The starting design is a nanobody modelled against ribosomal protein uL30 from Methanoculleus marisnigri, with its CDRs and part of its framework resting on a helix and the adjoining loops.

Target sequence: MYAVVQVRGVVKTNHEIKDTLKMLRLHHVNHCVLVPDTPAYLGMIRKVKDFVAYGEVDKDTLATLLRTRGRLTGDEKLTDEYVRAHTPYADIDEFAAALCDGEMSFRDLVEIKPVLRLHPPRKGYKTIKRTFQQGGALGYYGPQINDLLYKMR

Starting nanobody, numbered sequentially along the chain: QVQLQESGGGLVQAGGSLRLSCAASERTEGVAAYGWFRQAPGREREFLAQIKTSNDAAYYAESVKDRTTISRDNAKNTVYLEMNNLNADDTGIYFCAAFELRGRSRPGKNTYWGQGTQVTVSS

Predicted structure:
Amino acid sequence: MYAVVQVRGVVKTNHEIKDTLKMLRLHHVNHCVLVPDTPAYLGMIRKVKDFVAYGEVDKDTLATLLRTRGRLTGDEKLTDEYVRAHTPYADIDEFAAALCDGEMSFRDLVEIKPVLRLHPPRKGYKTIKRTFQQGGALGYYGPQINDLLYKMR
Amino acid sequence: QVQLQESGGGLVQAGGSLRLSCAASERTEGVAAYGWFRQAPGREREFLAQIKTSNDAAYYAESVKDRTTISRDNAKNTVYLEMNNLNADDTGIYFCAAFELRGRSRPGKNTYWGQGTQVTVSS
């Protein structure tokens, strides 16, 4: 499962980029979505690679983000109690593992907001003019996306 | 979709016990867990217990775990709730719930509810 974080705003970009970010439900810098690692979603991520950071999220990082940033409709916090009441899982840790393993998706729960509104990263982003491989903030991070996500918890 | 029917409610004396049943039918193969909840008048619905269909692992709300048991009979597709040492705060409507993984019938719909059964605890 990929986490996809919007790093750049979309002012003065072509309609294809704007439409693709809208389809991913990314409307603001520091917003994060979770997507399956399918060819379709990877194609969408590639179209917007100059605006996002993405990589393979692990269960421990996801659990941390869900505890700190997880929201329900009506802006209530996601809790272990909600998880027990609406899923077959006992707590947020078990729920995060199930999401990472593809046993469940945010799309399977109507009351969970599908977008995580993250805090700006501690110490800021690296340059938004270069990819991660080039020492910047954009594109594919691999598993190192978890380090960025932790700074944004 | 899975259909749930609760039974076994009614009037119970304080200090007594209840045993509720939830009969499940229709597409029960997709159910990953069953749960029991209750709702007092004017209050939000409260989680009591959950049982996983894969291994019968049970989970309980902290407030009731010392006096509550959830169990199931696979052959009858029936889920049970036993609760002992009842008091007035246990009065309410008790609901059975079924939880599906990935909303097999419809995206975004994973939880199905019974109509509920009234439990009233008198002194």

Binder A32 and A33 in CDR1, Q50 in CDR2, and F99 and L101 in CDR3 surround target P88. Framework residues F37 and F47 lie against target A85 and R84, and binder K52 forms a salt bridge with target E94. All structures and binding effects here are computed, not measured. Mutations are always in the binder, and each variant is compared with the reference, the best design so far.

The L101Y/N110D mutant looks like a step backward in the prediction. In the reference, L101 rests on target P88 and Y89, and CDR3 neighbor N110 on target D108. The variant has no reliable pose, but aspartate beside D108 could bring charge repulsion.

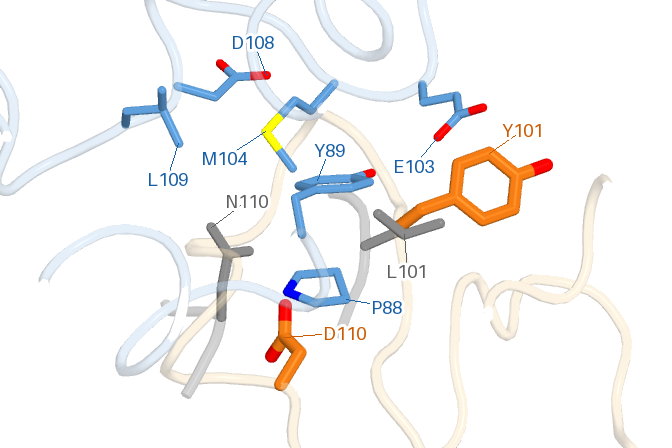
L101Y/N110D near target P88, Y89 and D108, with old side chains gray, new ones orange and target residues blue. Here and below, any dashes link polar atoms that lie close in one sampled model; a bond that most other predictions lack is treated as absent in the text.

The model says L101I/G108S weakens the interface, leaving its geometry uncertain. Isoleucine branches closer to the backbone than leucine and may fit target P88 and Y89 differently. Serine adds a side chain where the CDR3 glycine only grazes target D108 and V110.

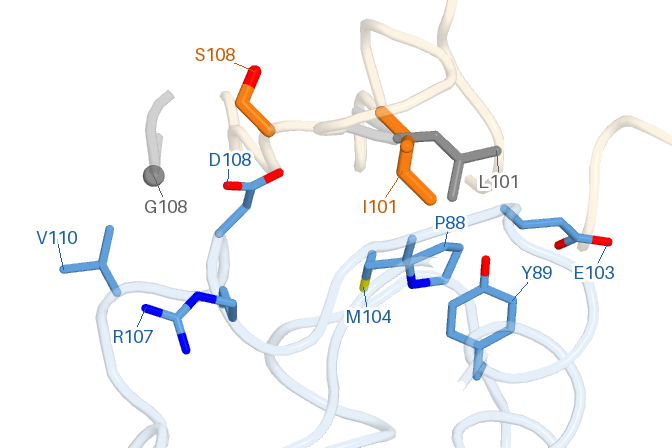
L101I/G108S near target P88, Y89, D108 and V110.

The A33V/F99V variant is one to drop, with poorer predicted binding. F99 spans target A85 through P88, a stretch valine is probably too short to cover, while V33 adds bulk beside P88. No dependable pose emerges to check either idea.

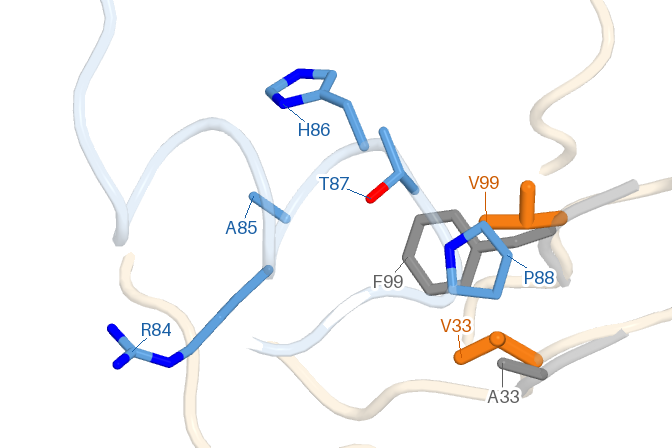
A33V/F99V near target A85 through P88, with the designs superimposed.

Carrying Q50N/L101E/G108P, the modelled complex appears less stable than the reference and is not placed with confidence. Q50 hydrogen-bonds to the backbone of target R84 and T87, which the shorter asparagine may not reach. Glutamate also puts charge at a nonpolar contact, and proline constrains CDR3.

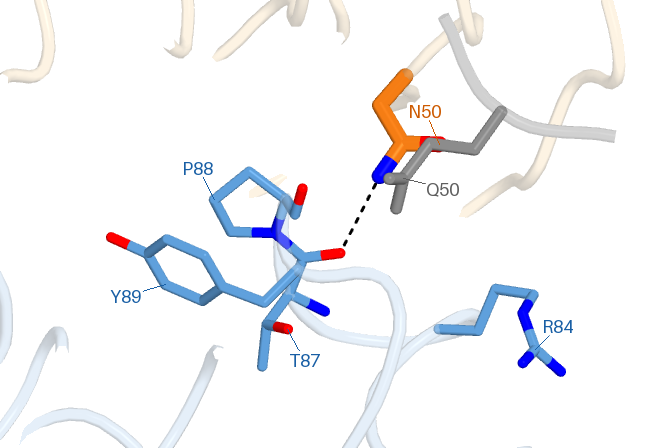
Q50N near target R84, T87 and P88.

F99R/E100D looks like a setback in the model. E100 has no steady target contact, so suspicion falls on trading the F99 ring for a flexible, charged chain. Without a trustworthy pose, that remains an inference.

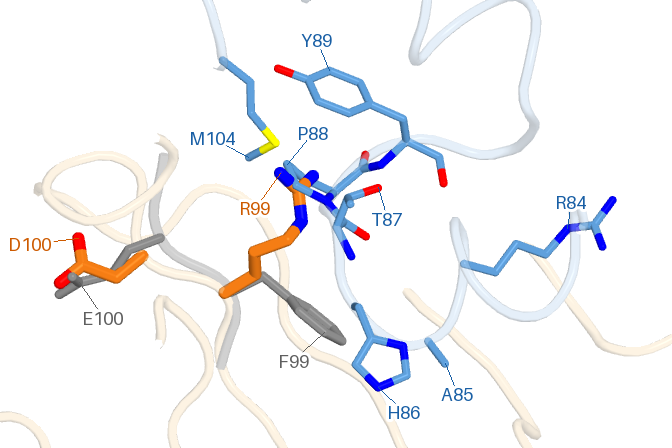
F99R/E100D near target A85 through P88, with the designs superimposed.

The prediction for Y59L/F99W is a weaker interface. Leucine replaces a CDR2 tyrosine that lies on target A90. Tryptophan keeps position 99 aromatic but may be too large for its place against target A85 through P88. The arrangement is unresolved.

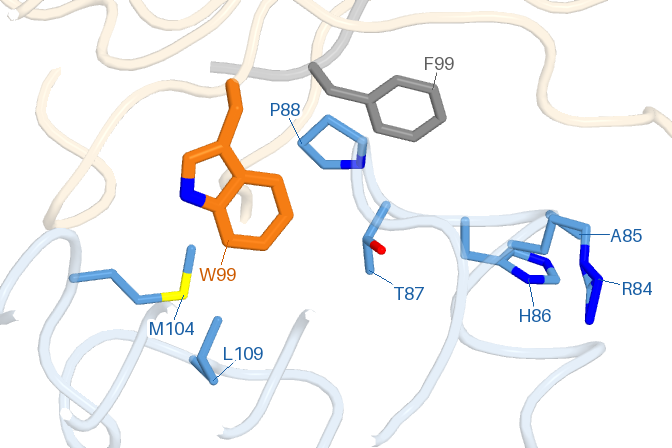
F99W near target A85, H86, T87 and P88.

L101V/G108Q/N110Q is set aside, as it is expected to bind worse. Valine shortens the side chain that meets target P88 and Y89, and both glutamines add length near target D108. No clear pose shows which matters.

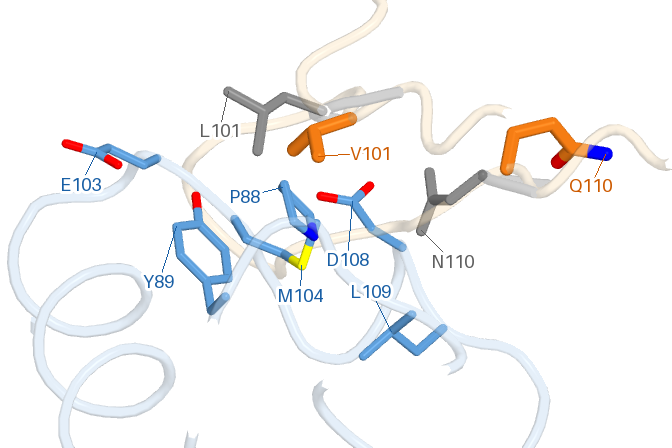
L101V/N110Q near target P88, Y89 and D108, with the designs superimposed.

With E100R/L101S/N110K, the computed complex appears less stable. Lysine might seem a natural partner for target D108, but the model finds no convincing placement. Any benefit may be outweighed by losing leucine's nonpolar contact or reversing the charge at position 100.

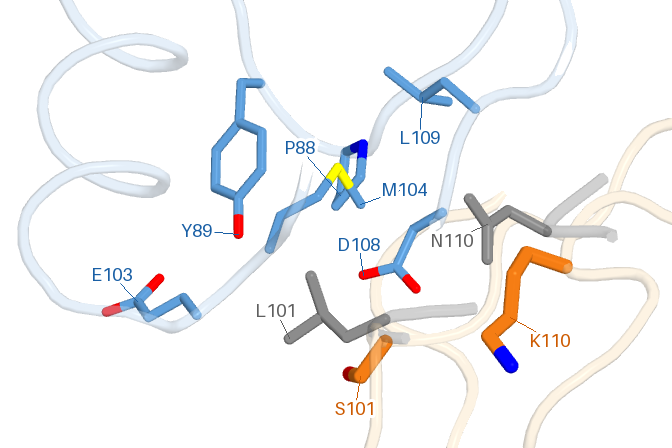
L101S/N110K near target P88, Y89 and D108, with the designs superimposed.

The F99R/L101A mutant looks worse in the prediction. Both original side chains press on target P88, so one becoming charged and the other small plausibly strips away much of its cover. The new contacts cannot be read reliably.

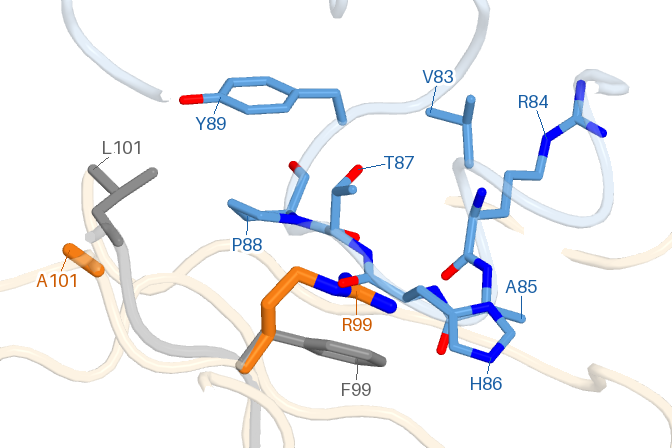
F99R/L101A near target P88 and Y89, with the designs superimposed.

According to the model, A33L/E100K/G103N weakens binding and leaves the pose in doubt. Of the replaced residues, only A33 steadily touches the target, at P88. Leucine may crowd that spot, though the CDR3 mutations could also disturb the loop.

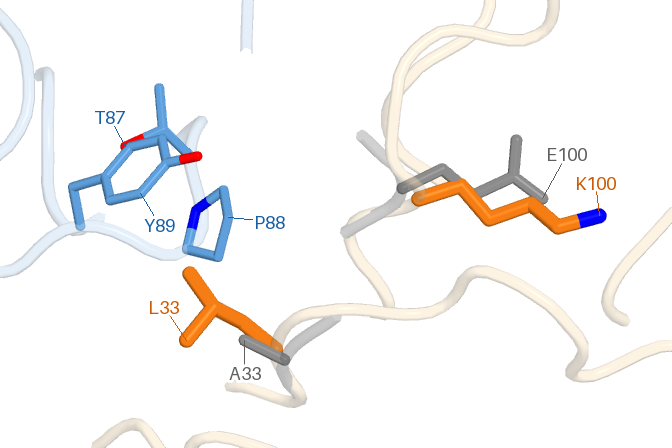
A33L/E100K near target T87, P88 and Y89, with the designs superimposed.

Q50A/G103Y is dropped for poorer predicted binding, with no firm pose. Alanine's side chain cannot make the Q50 hydrogen bonds to target R84 and T87. Tyrosine replaces a glycine that has no steady contact but may give CDR3 useful flexibility.

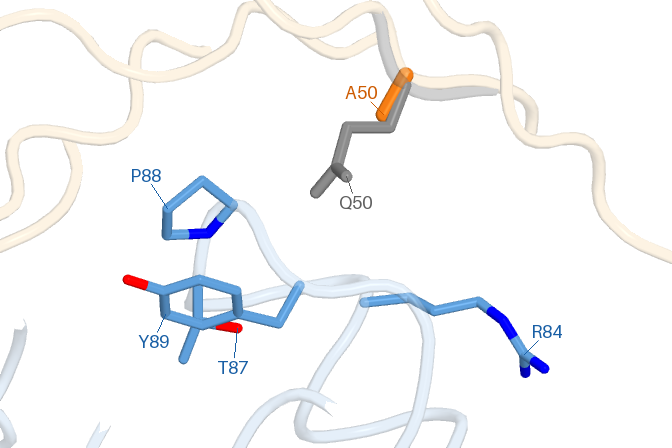
Q50A near target R84, T87 and P88.

Carrying A33R/K109I, the complex is predicted to be less stable, and its geometry is unclear. K109 in CDR3 has no lasting target contact. Arginine at 33 puts a long, charged chain where a methyl group meets target P88, again suggesting limited room.

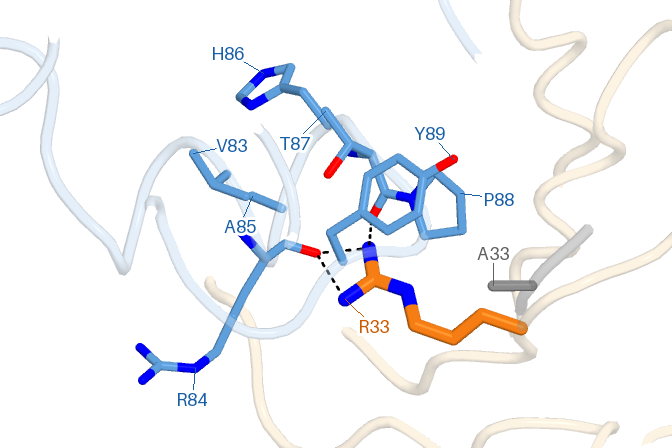
A33R near target T87, P88 and Y89.

The S54R/Y59V mutant looks like an improvement in the model and becomes the reference. Neither serine nor arginine at CDR2 position 54 touches the target steadily, and valine rests on target A90 as tyrosine did. The ring seems dispensable, but these contacts do not explain the gain.

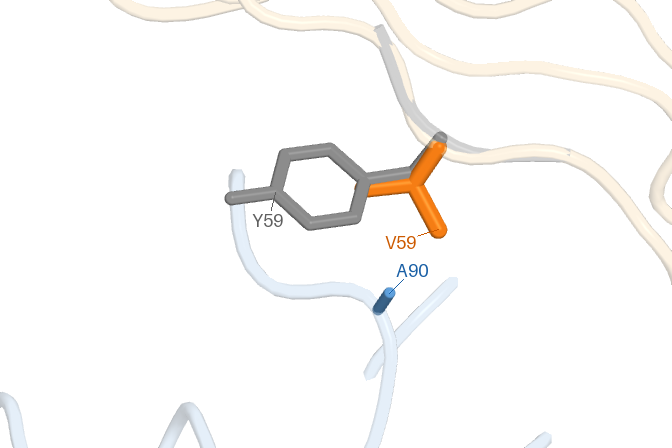
Y59V beside target A90, with the designs superimposed.

The model says F99Y/L101W weakens the interface greatly. In this reference, F99 covers target R84 through P88, and L101 touches P88. The added hydroxyl and bulky indole may overfill the space, although no credible pose confirms it.

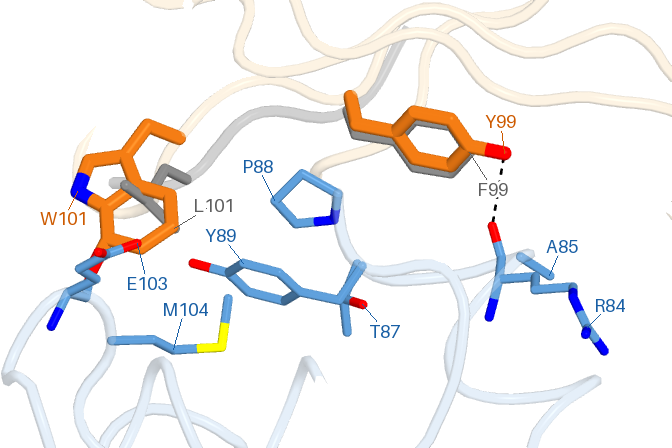
F99Y/L101W near target R84, A85, T87 and P88.

F99I/L101A/T111N is discarded, with far worse predicted binding and no settled pose. T111 in CDR3 only brushes target A85 through T87. The likelier cost is shrinking both hydrophobic side chains at target P88.

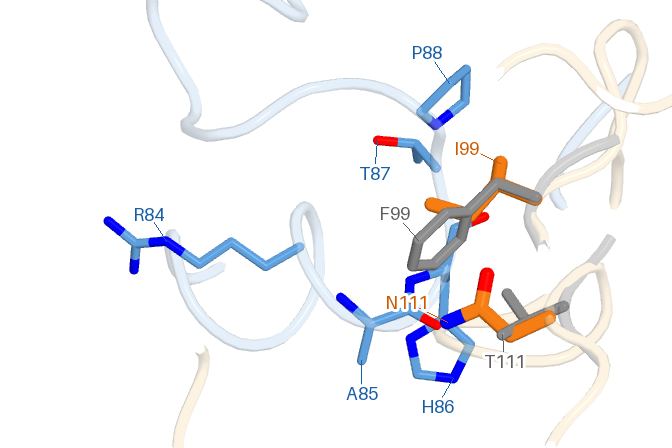
F99I/T111N near target A85 through P88, with the designs superimposed.

With V59A/G108N/K109V, the modelled complex appears more stable, and all three mutations carry forward. Alanine keeps only a faint touch on target A90. N108 now lies against target M104, D108 and L109, and V109 against T87 and P88, where lysine made no steady contact. This added packing may outweigh a new drawback: binder R106 sits near the likewise positive target R25.

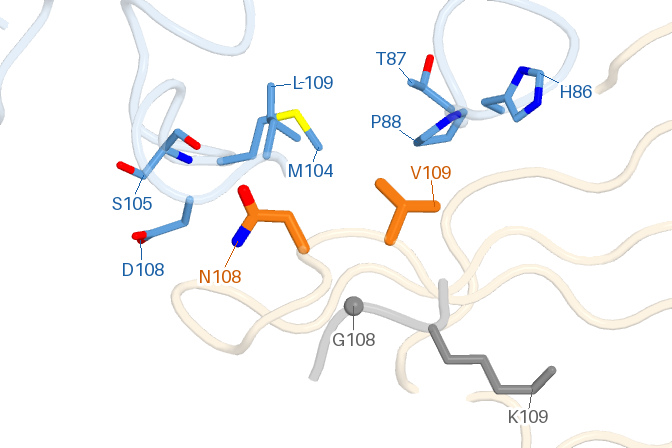
G108N/K109V near target T87, P88, M104, D108 and L109, with the designs superimposed.

The R106N/N108G mutant looks like a large step forward in the prediction and is kept. In CDR3, N106 hydrogen-bonds to target R107, replacing an arginine that touched target D108 but lay close to R25. The restored glycine only skims target E103 through S105 and D108, so the N108 packing seems unnecessary here.

Elsewhere, binder R102 gains a salt bridge with target D108, despite nearing the positive R107. Binder F47 gains contact with target A85, and V109 leaves P88. Relieved repulsion and a resettled loop may both contribute, but neither mutation is tested alone.

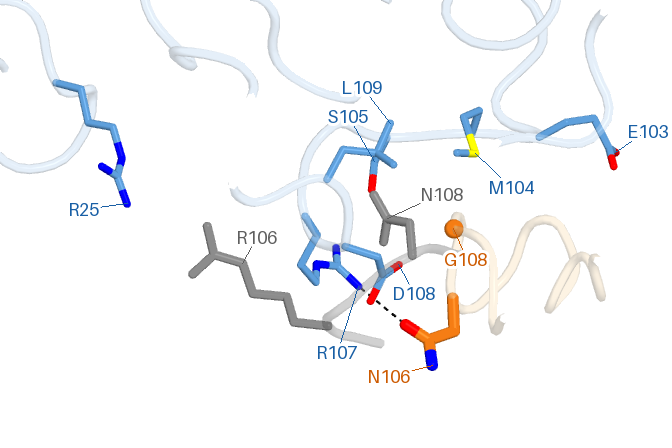
R106N/N108G near target R25, M104, R107 and D108.

This last variant is the best overall. It carries S54R/Y59A/R106N/K109V, has a confidently modelled interface, and is predicted to bind far better than the start.

Final sequence: QVQLQESGGGLVQAGGSLRLSCAASERTEGVAAYGWFRQAPGREREFLAQIKTRNDAAAYAESVKDRTTISRDNAKNTVYLEMNNLNADDTGIYFCAAFELRGRSNPGVNTYWGQGTQVTVSS

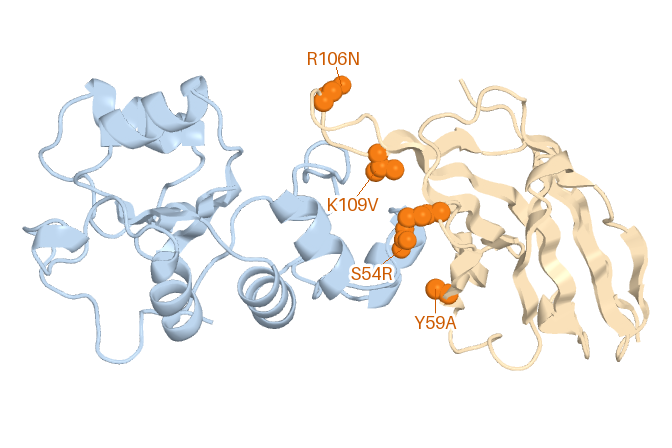
The final complex, with the target pale blue, the binder pale orange and side chains that differ from the start as orange spheres.

The predictions favor a close fit around target P88: small alanines at binder 32 and 33, phenylalanine at 99 and leucine at 101, with F37 and F47 covering target R84 and A85. They also favor glutamine at 50 to reach the target backbone, and lysine at 52 to pair with target E94 and bond to the P88 backbone. Every variant altering 33, 50, 99 or 101 fares worse, though always alongside other mutations, so larger, smaller or charged replacements there are best treated as risky. Position 59 tolerates a small side chain.

Along target residues 101 to 108, the predictions favor well-placed charges and backbone hydrogen bonds from CDR3. Binder R102 and R104 pair with target D108 and E103, while a neutral N106 bonds to target R107. Binder P107 and V109 supply nonpolar contact with target M104 and bond through their backbones to S105 and D108. Positive charge appears useful where an acidic partner is within reach, and is probably best avoided at position 106, near target R25.